Interviewer: What surface does this nanobody cover on its target, the flowering-plant protein Binding partner of ACD11 1?
The target, possibly a single domain of it, is: MSVTTVKVSNVSLSAPEQHVEGYFSFSGEIEYVEMRSGDESSKIAYVTFKDSQGADNALLLSDAKIDGQSVVIAAATDYQLPPAASDPQESAGGSRSALQKVFSKRLQRKQEILA
The starting binder is: QVQLVESGGGLVQPGGSLRLSCAASGSIISDANMGWYRQAPGKQRELVAHITDGDSTGYADSVKGRFTISRDNAKNTVYLQMNSLKPEDTAVYYCNEKRLPFGGGRSRGSKFDDSWGQGTQVTVSS

Computed backbone of the complex, before any changes:
């Protein structure tokens, strides 16, 4: 089974999802980015590509730094992509419409006046 | 309209160095994600290095420790410093700019608009 998601560890607490998204756009088309807590000084991003080629390309990156902080990229073989944005089970921690609570979606949607 | 013009390619001996430049017009590169790709004859284009609008960088394993991407916002130019060149680095090198499309606030999938230069040839002769 081909992996389509990479786990990006040691992401700066100050790095917005948009910076992660832009960084990995060079590897392939991105389906979804999920930010999670890491340790006290970092967070984790799960970047899901539309196909395994994007994930394979991301895994070939070396010396990855996002916002000045080195990150570790690994295959996320056990990651489950959350259901589509209308999933009501997100109410406790993520019912905010969308899993697309992420700033990249909201930033992009703030420019929605034209699409 | 965005135009990207690469320069600095040429013929060099193994172990040598070159610096590629990508001069942009019609776009301000400090707001964009910039990258270098290369394509050797008969092969697919591959990512070499990239630098985001926040100066985050990434490099392909094959160029690790030998290449450095940078940019000069005052000159609106992206650079690729290429050291310890090997015959396998022989390729046409392309500059790439990625921007979120107008209306890029859509929730599903990230899709960036790509702009490409015409490429510059790098030949490392053995």
């Amino acid at each position: 089974m081909s992996v389509t998601t990479v786990k990006v560890s040691n992401v700066s607490l100050s790095a917005p999802e948009q910076h992660v998204e832009g960084y990995f756009s060079f590897s392939g088309e991105i389906e979804y980015v999920e930010m999670r807590s890491g340790d006290e000084s970092s967070k984790i991003a799960y970047v899901t590509f539309k196909d395994s080629q994007g994930a394979d390309n991301a895994l070939l990156l070396s010396d990855a730094k996002i916002d000045g902080q080195s990150v570790v990229i690994a295959a996320a073989t056990d990651y489950q992509l959350p259901p589509a944005a209308s999933d009501p089970q997100e109410s406790a921690g993520g019912s905010r419409s969308a899993l697309q609570k992420v700033f990249s979606k909201r930033l992009q949607r703030k420019q929605e006046i034209l699409a | 309209q965005v135009q990207l013009v690469e320069s600095g390619g040429g013929l060099v001996q193994p172990g040598g160095s070159l610096r590629l430049s990508c001069a942009a017009s019609g776009s301000i590169i400090s707001d964009a994600n910039m990258g270098w790709y290369r394509q050797a004859p008969g092969k697919q284009r591959e990512l070499v290095a990239h630098i985001t609008d926040g100066d985050s960088t990434g490099y392909a394993d094959s160029v690790k420790g030998r290449f450095t991407i940078s940019r000069d916002n005052a000159k609106n130019t992206v650079y690729l410093q290429m050291n310890s060149l090997k015959p396998e680095d022989t390729a046409v090198y392309y500059c790439n700019e990625k921007r979120l499309p107008f209306g890029g606030g859509r929730s599903r999938g990230s899709k960036f608009d790509d702009s490409w230069g015409q490429g510059t040839q790098v030949t490392v002769s053995s």

Designer: It covers a helix bearing the target's E21, G22, Y23, S25 and F26, plus loops around I30 and from L61 to D67. Numbering is sequential along each chain, not an antibody scheme. All structures and outcomes here are model predictions, and experiments might show something different.

Interviewer: Each step modifies the incumbent, the best design so far. We begin with G103Y+S107E, at CDR3 positions with no steady target contact. Is my colleague correct to expect weaker binding?

Designer: No, predicted binding is comparable, so the starting design stays. The pose shifts, but neither new side chain finds a lasting partner.

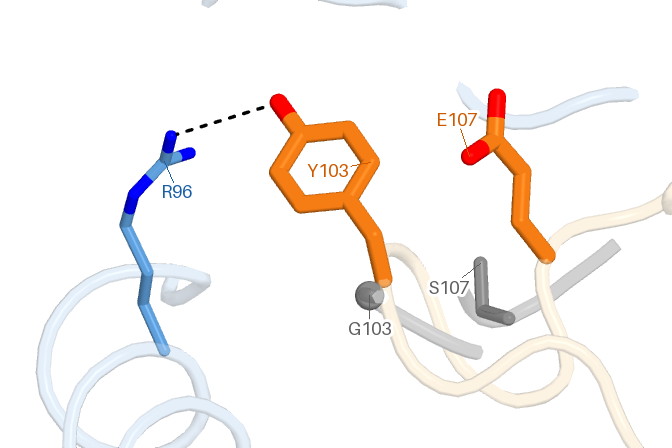
G103Y+S107E near the target's R96, with the old binder overlaid on the new pose, old side chains gray, new ones orange and target residues blue. Here and below, any dashes link polar atoms that lie close in one sampled model; the text follows the consensus of the predictions, so the two can differ.

Interviewer: In D53F+G103R, CDR2's D53 grazes the target's H19, while G103 is free. Does predicted binding stay unchanged?

Designer: No, it goes down, and the pair is dropped. No reliable pose emerges, so contacts cannot explain the loss or assign it to either replacement.

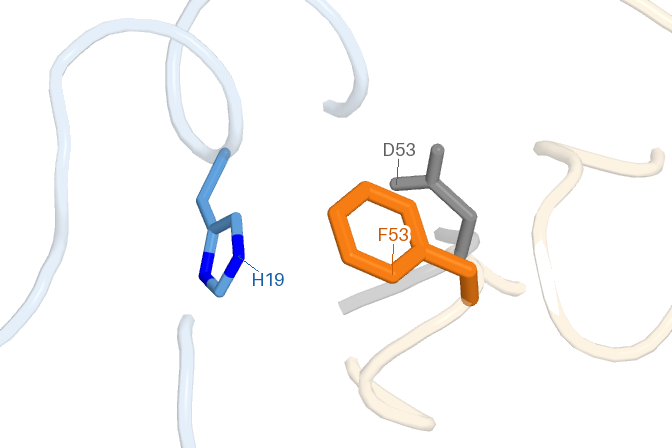
D53F with the target's H19.

Interviewer: Say whether D53S, a smaller, neutral side chain beside the target's H19, raises predicted binding.

Designer: It doesn't; binding is flat, and the incumbent stays. Serine makes no steady contact, suggesting the aspartate's light touch contributes little.

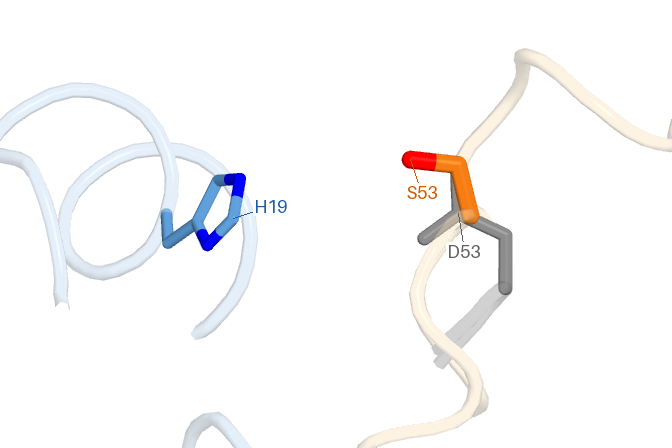
D53S with the target's H19.

Interviewer: Next is L100M+G109L in CDR3. L100 brushes the target's Q18, and G109 shares a backbone hydrogen bond with its E31. Is predicted binding poorer, as my colleague suspects?

Designer: No, it is comparable, and neither is kept. Both positions lose contact as the pose moves, so those interactions look dispensable.

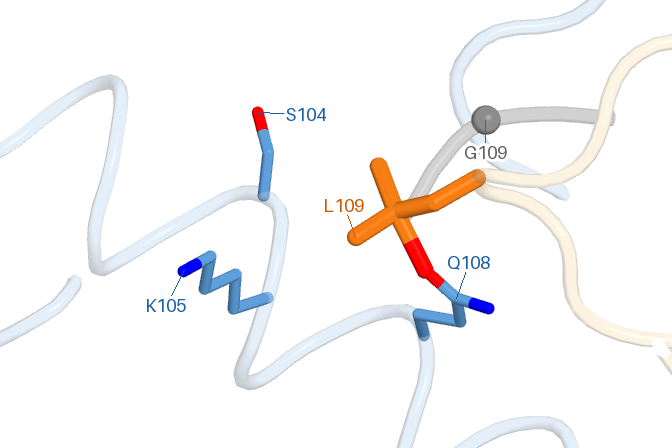
G109L with the target's S104, K105 and Q108.

Interviewer: Does G103Y alone, at that unengaged glycine, leave predicted binding unchanged?

Designer: Yes, essentially, so the incumbent stands. The tyrosine gains no steady contact, and an aromatic ring probably offers little without a surface to rest against.

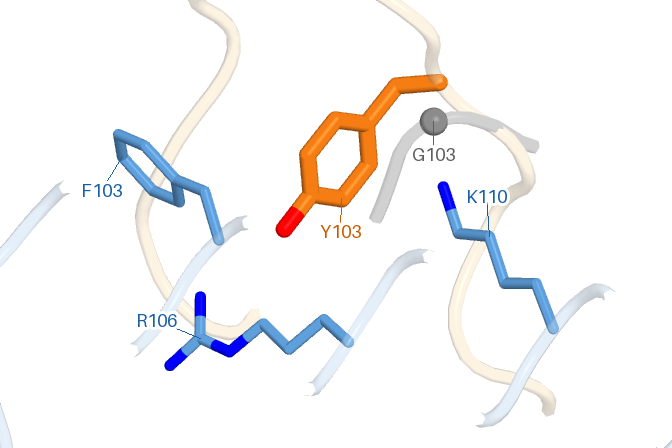
G103Y with the target's F103, R106 and K110.

Interviewer: L100R+G105E changes the leucine grazing the target's Q18 and a CDR3 glycine with no steady partner. Say whether predicted binding rises.

Designer: It does, and this becomes the incumbent. R100 lies against the target's Q18, hydrogen-bonds to its backbone and forms a salt bridge with E21. E105 stays free, while the binder's R108 now reaches the target's L81. A long, positive side chain beside an exposed glutamate is the likely benefit, though the replacements come together.

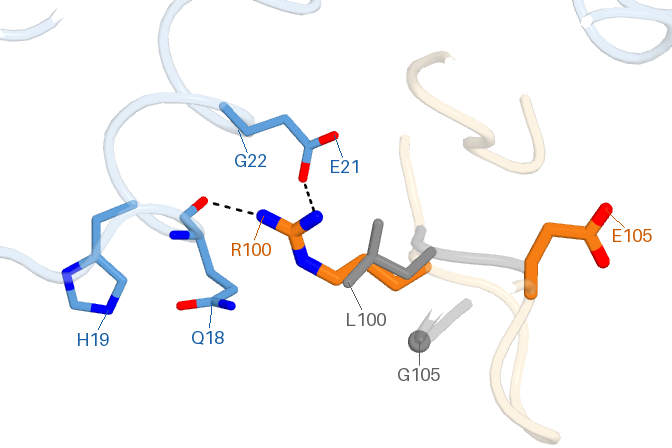
L100R+G105E with the target's Q18, H19, E21 and G22.

Interviewer: Now M34F+F112T. CDR1's M34 skims the target's F26, and CDR3's F112 rests on its E21, G22 and S25. My colleague expects weaker binding. Do you?

Designer: Yes, far weaker in the prediction, so the pair is discarded. F34 still only skims the target, and T112 loses contact. Despite new bonds elsewhere, the binder's D61, R100 and S110 lose hydrogen bonds to the target's backbone. Threonine is probably too small to cover the helix, although F34 could also disturb the nanobody's core.

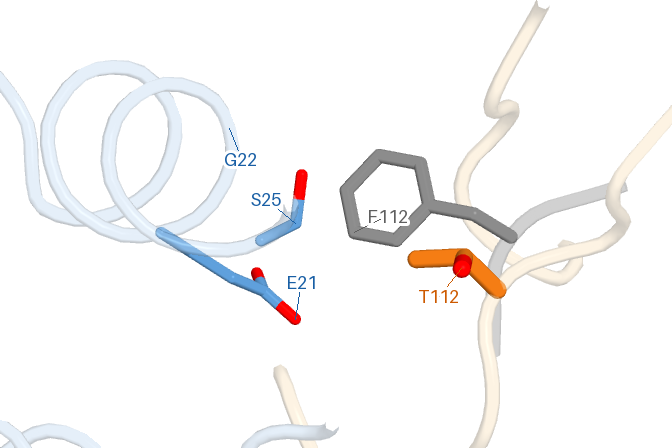
F112T with the target's E21, G22 and S25.

Interviewer: In G35L+S110R, CDR1's G35 lightly touches the target's F26, and CDR3's S110 hydrogen-bonds to its E21 and the I30 backbone. Is predicted binding unchanged?

Designer: No, it falls sharply, and the incumbent stays. L35 meets the target's F26 and R110 forms a salt bridge with E21, but the binder's Y37 loses its hold on F26, and H50 its bond to the Y23 backbone. Leucine may crowd the space F26 needs, though its effect isn't isolated.

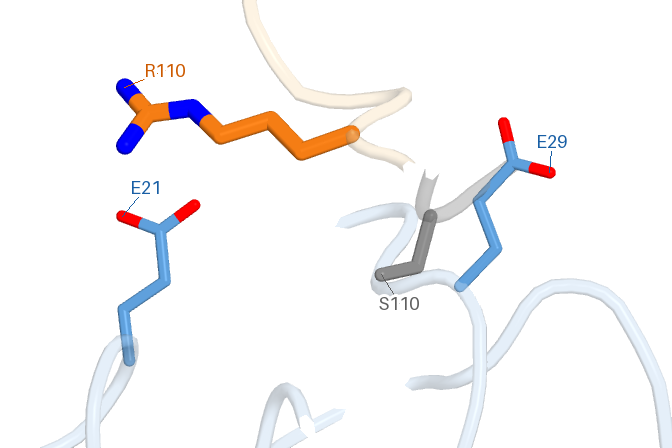
S110R with the target's E21 and E29.

Interviewer: D53S comes up on this incumbent, where D53 has no steady contact. Say whether it raises predicted binding.

Designer: It doesn't; binding is flat, and it isn't kept. The serine finds no partner either.

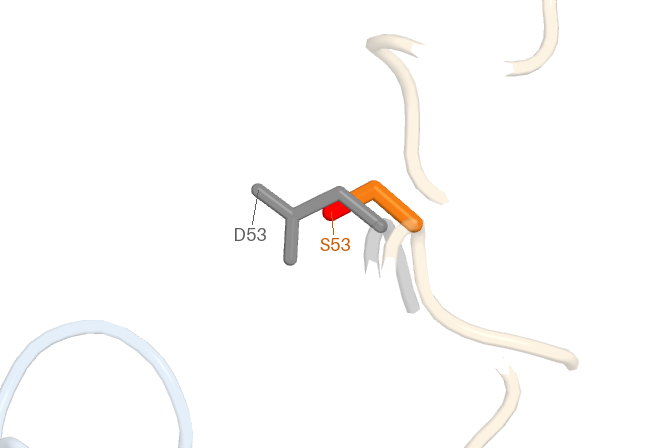
D53S, with no target residue close enough to draw.

Interviewer: R100W replaces the arginine engaging the target's Q18 and E21. Would you share my colleague's expectation of poorer binding?

Designer: Yes, predicted binding is lower, so arginine stays. Tryptophan makes no steady contact, and a new salt bridge from the binder's R106 to the target's E21 doesn't make up the loss. This supports the value of arginine's charge and hydrogen bonding at position 100.

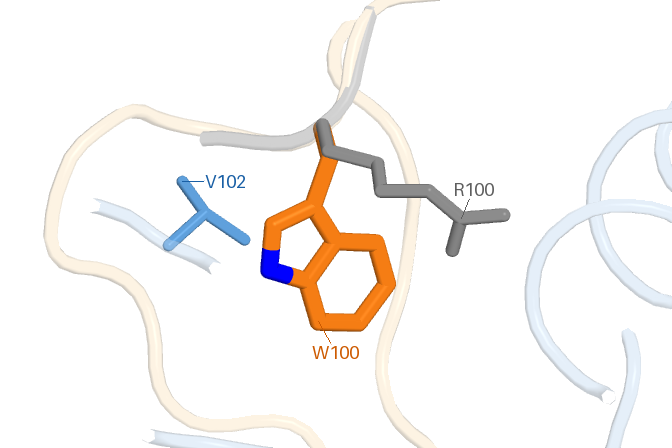
R100W with the target's V102.

Interviewer: R100W+S110G also removes the serine bonded to the target's E21 and I30. Does the pair leave predicted binding unchanged?

Designer: No, it goes down, and both are dropped. W100 now leans on the target's E21 and R106, while G110 just brushes E29 and I30. Even when it makes contact, tryptophan cannot supply the salt bridge, which may explain the loss.

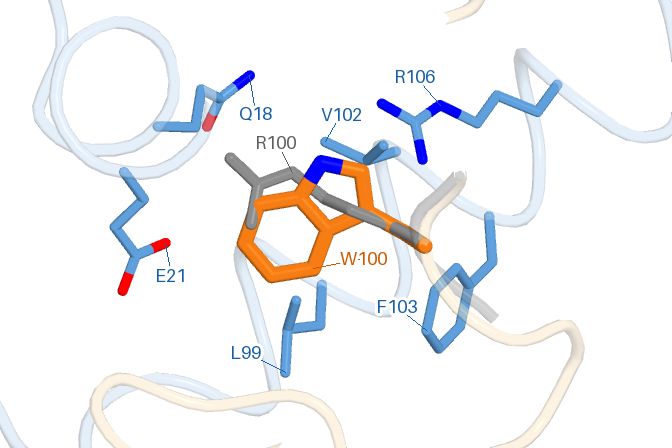
R100W with the target's Q18, E21, L99, V102, F103 and R106.

Interviewer: In G58R+G109K, CDR2's G58 grazes the target's Y23 and L61, and G109 bonds to its E31 backbone. Say whether predicted binding improves.

Designer: It doesn't; it drops steeply, and neither is kept. R58 presses against the target's Y23 and L61, while K109 hardly reaches E31 and E90. The binder's Y37, H50 and T57 lose hydrogen bonds to the target's helix. I suspect bulk at 58 pushes the surfaces apart, since position 109 tolerated leucine earlier.

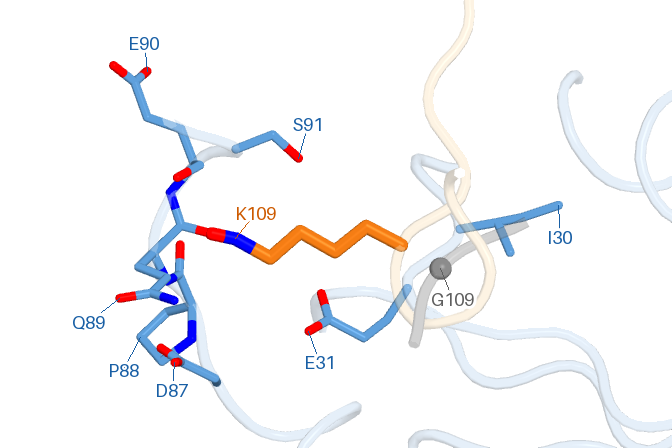
G109K with the target's I30, E31 and D87 through S91.

Interviewer: Consider H50Y+N96W. CDR2's H50 touches the target's Y23, F26 and L61 and bonds to the Y23 backbone; CDR3's N96 skims F26. Is predicted binding worse, as my colleague thinks?

Designer: Yes, much worse, so the incumbent holds. Y50 keeps the hydrogen bond but loses the target's L61, and W96 settles against F26. The binder's Y59 loses its backbone bond with the target's S62. The larger rings may overfill this region, though I cannot separate their effects.

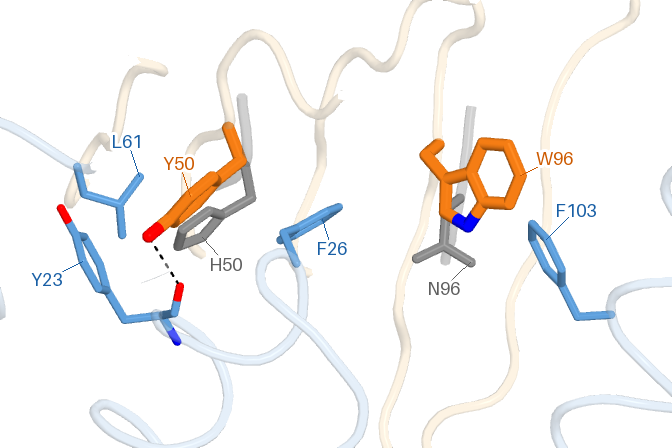
H50Y+N96W with the target's Y23, F26, L61 and F103.

Interviewer: With R108P+G109R, CDR3's R108 starts against the target's E31, Y32 and L81, and G109 is bonded to E31. Is predicted binding unchanged?

Designer: Yes, about the same, and the pair isn't adopted. P108 only grazes the target's E21, while R109 takes over contact with E31 and Y32 and bonds to E21 through its backbone. This stretch seems able to rearrange at little cost.

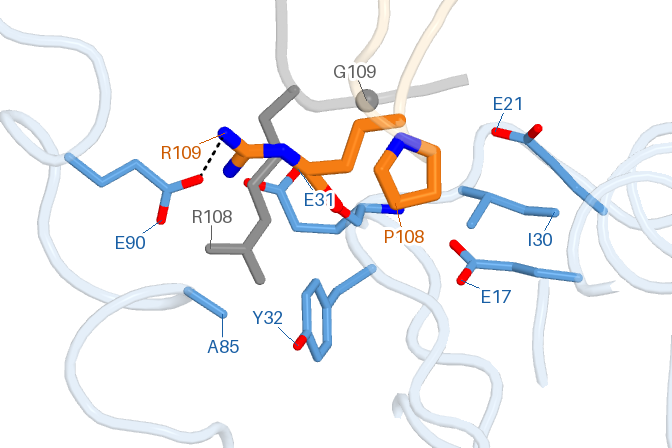
R108P+G109R with the target's E17, E21, I30, E31, Y32, A85 and E90.

Interviewer: N33L+R108Q changes that same arginine and a CDR1 asparagine lying over the target's G22 and F26. Say whether predicted binding goes up.

Designer: It does, giving a new incumbent. L33 covers the same residues, Q108 has no steady contact, and the binder's G109 and S110 lose their backbone bonds to the target. Leucine plausibly suits that nonpolar patch better than a polar amide, but neither replacement is tested alone.

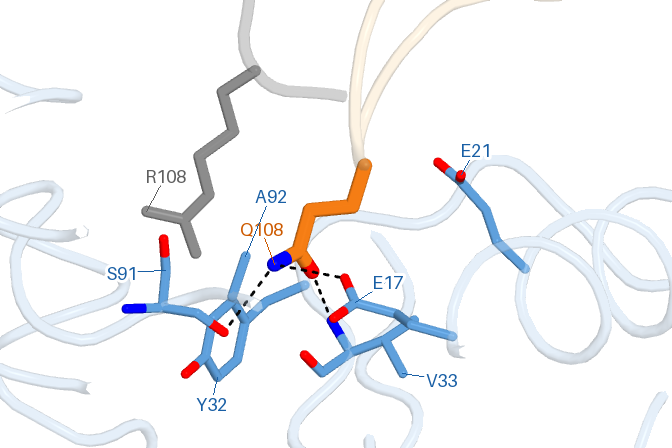
R108Q with the target's E17, E21, Y32, V33, S91 and A92.

Interviewer: G58Q replaces a glycine whose backbone now hydrogen-bonds to the target's Y23. My colleague expects binding to suffer. Your opinion?

Designer: The prediction agrees, by a wide margin, so glycine stays. Q58 touches the target's Y23 and L61 and hydrogen-bonds to Y23 and S62, yet the binder's H50, T57 and Y59 lose their bonds to those two. As with arginine, a long side chain seems to prevent close approach.

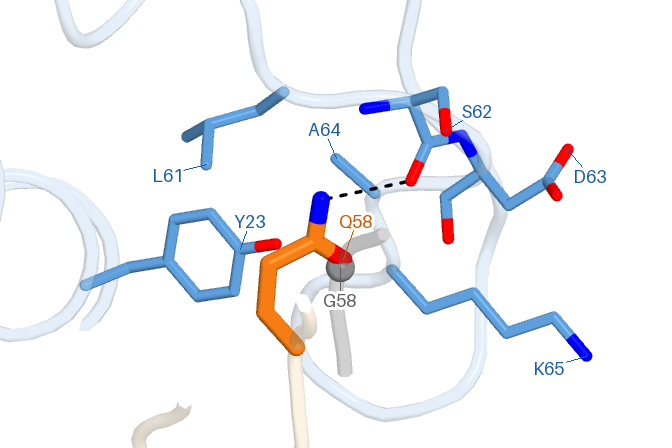
G58Q with the target's Y23 and L61 through K65.

Interviewer: CDR2's S56 sits against the target's Y23 and I66 and bonds to the D67 backbone. Does S56W leave predicted binding unchanged?

Designer: No, it falls a long way, and serine stays. Tryptophan lies along the target's I66, D67 and G68, giving up the hydrogen bond and the Y23 contact. A small hydroxyl side chain apparently fits this spot better.

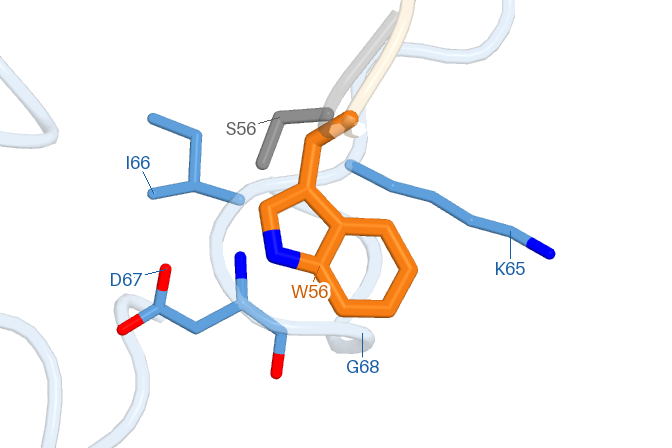
S56W with the target's K65 through G68.

Interviewer: D53S is tried on the present incumbent, whose D53 has no steady partner. Say whether it raises predicted binding.

Designer: It does, and it is kept. S53 now rests against the target's H19, and the binder's T52 reaches F26. Since this replacement was neutral twice before, its benefit seems to depend on the other changes, perhaps through how nearby L33 seats the binder.

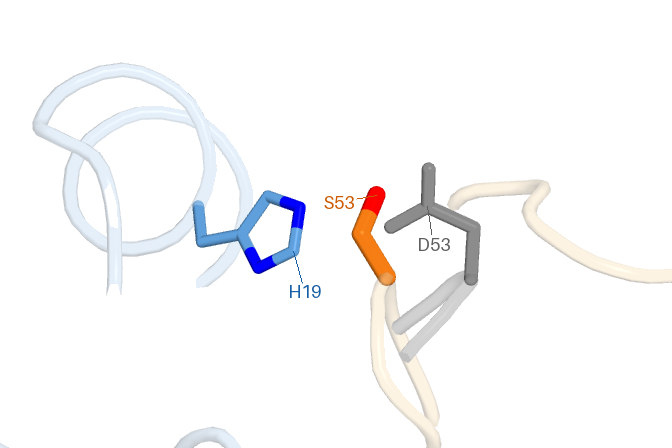
D53S with the target's H19.

Interviewer: Which design comes out best overall?

Designer: The one carrying N33L+D53S+L100R+G105E+R108Q, with a confidently modelled interface and far better predicted binding than the start.
Its sequence is: QVQLVESGGGLVQPGGSLRLSCAASGSIISDALMGWYRQAPGKQRELVAHITSGDSTGYADSVKGRFTISRDNAKNTVYLQMNSLKPEDTAVYYCNEKRRPFGGERSQGSKFDDSWGQGTQVTVSS

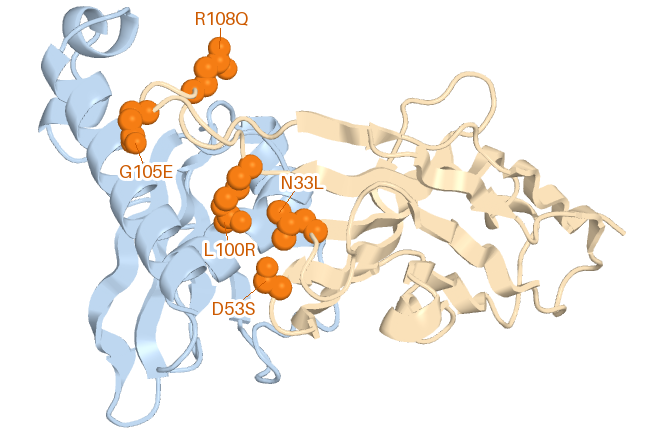
The final complex, with the target pale blue, the binder pale orange and side chains that differ from the start as orange spheres.

Interviewer: So what does this target want from a binder?

Designer: The predictions favor a close fit around the target's Y23 and F26, supplied by the binder's L33, Y37, L47, H50, T52 and K98. They favor small CDR2 residues: glycine at 58, serine at 56 and, in this background, serine at 53. That appears to let the binder's T57, Y59 and D61 pair their backbones with the target's K65, S62 and L60. Near the target's E21, they favor arginine at binder position 100 and probably an aromatic ring at 112.

They disfavor tryptophan at 56 or 100 and long side chains at 58. Added bulk at 35, 50 or 96 is also suspect, though tested only in pairs. The middle of CDR3 looks more forgiving. Above all, avoid gaining a local contact at the expense of the hydrogen bonds around the target's Y23, F26 and S62.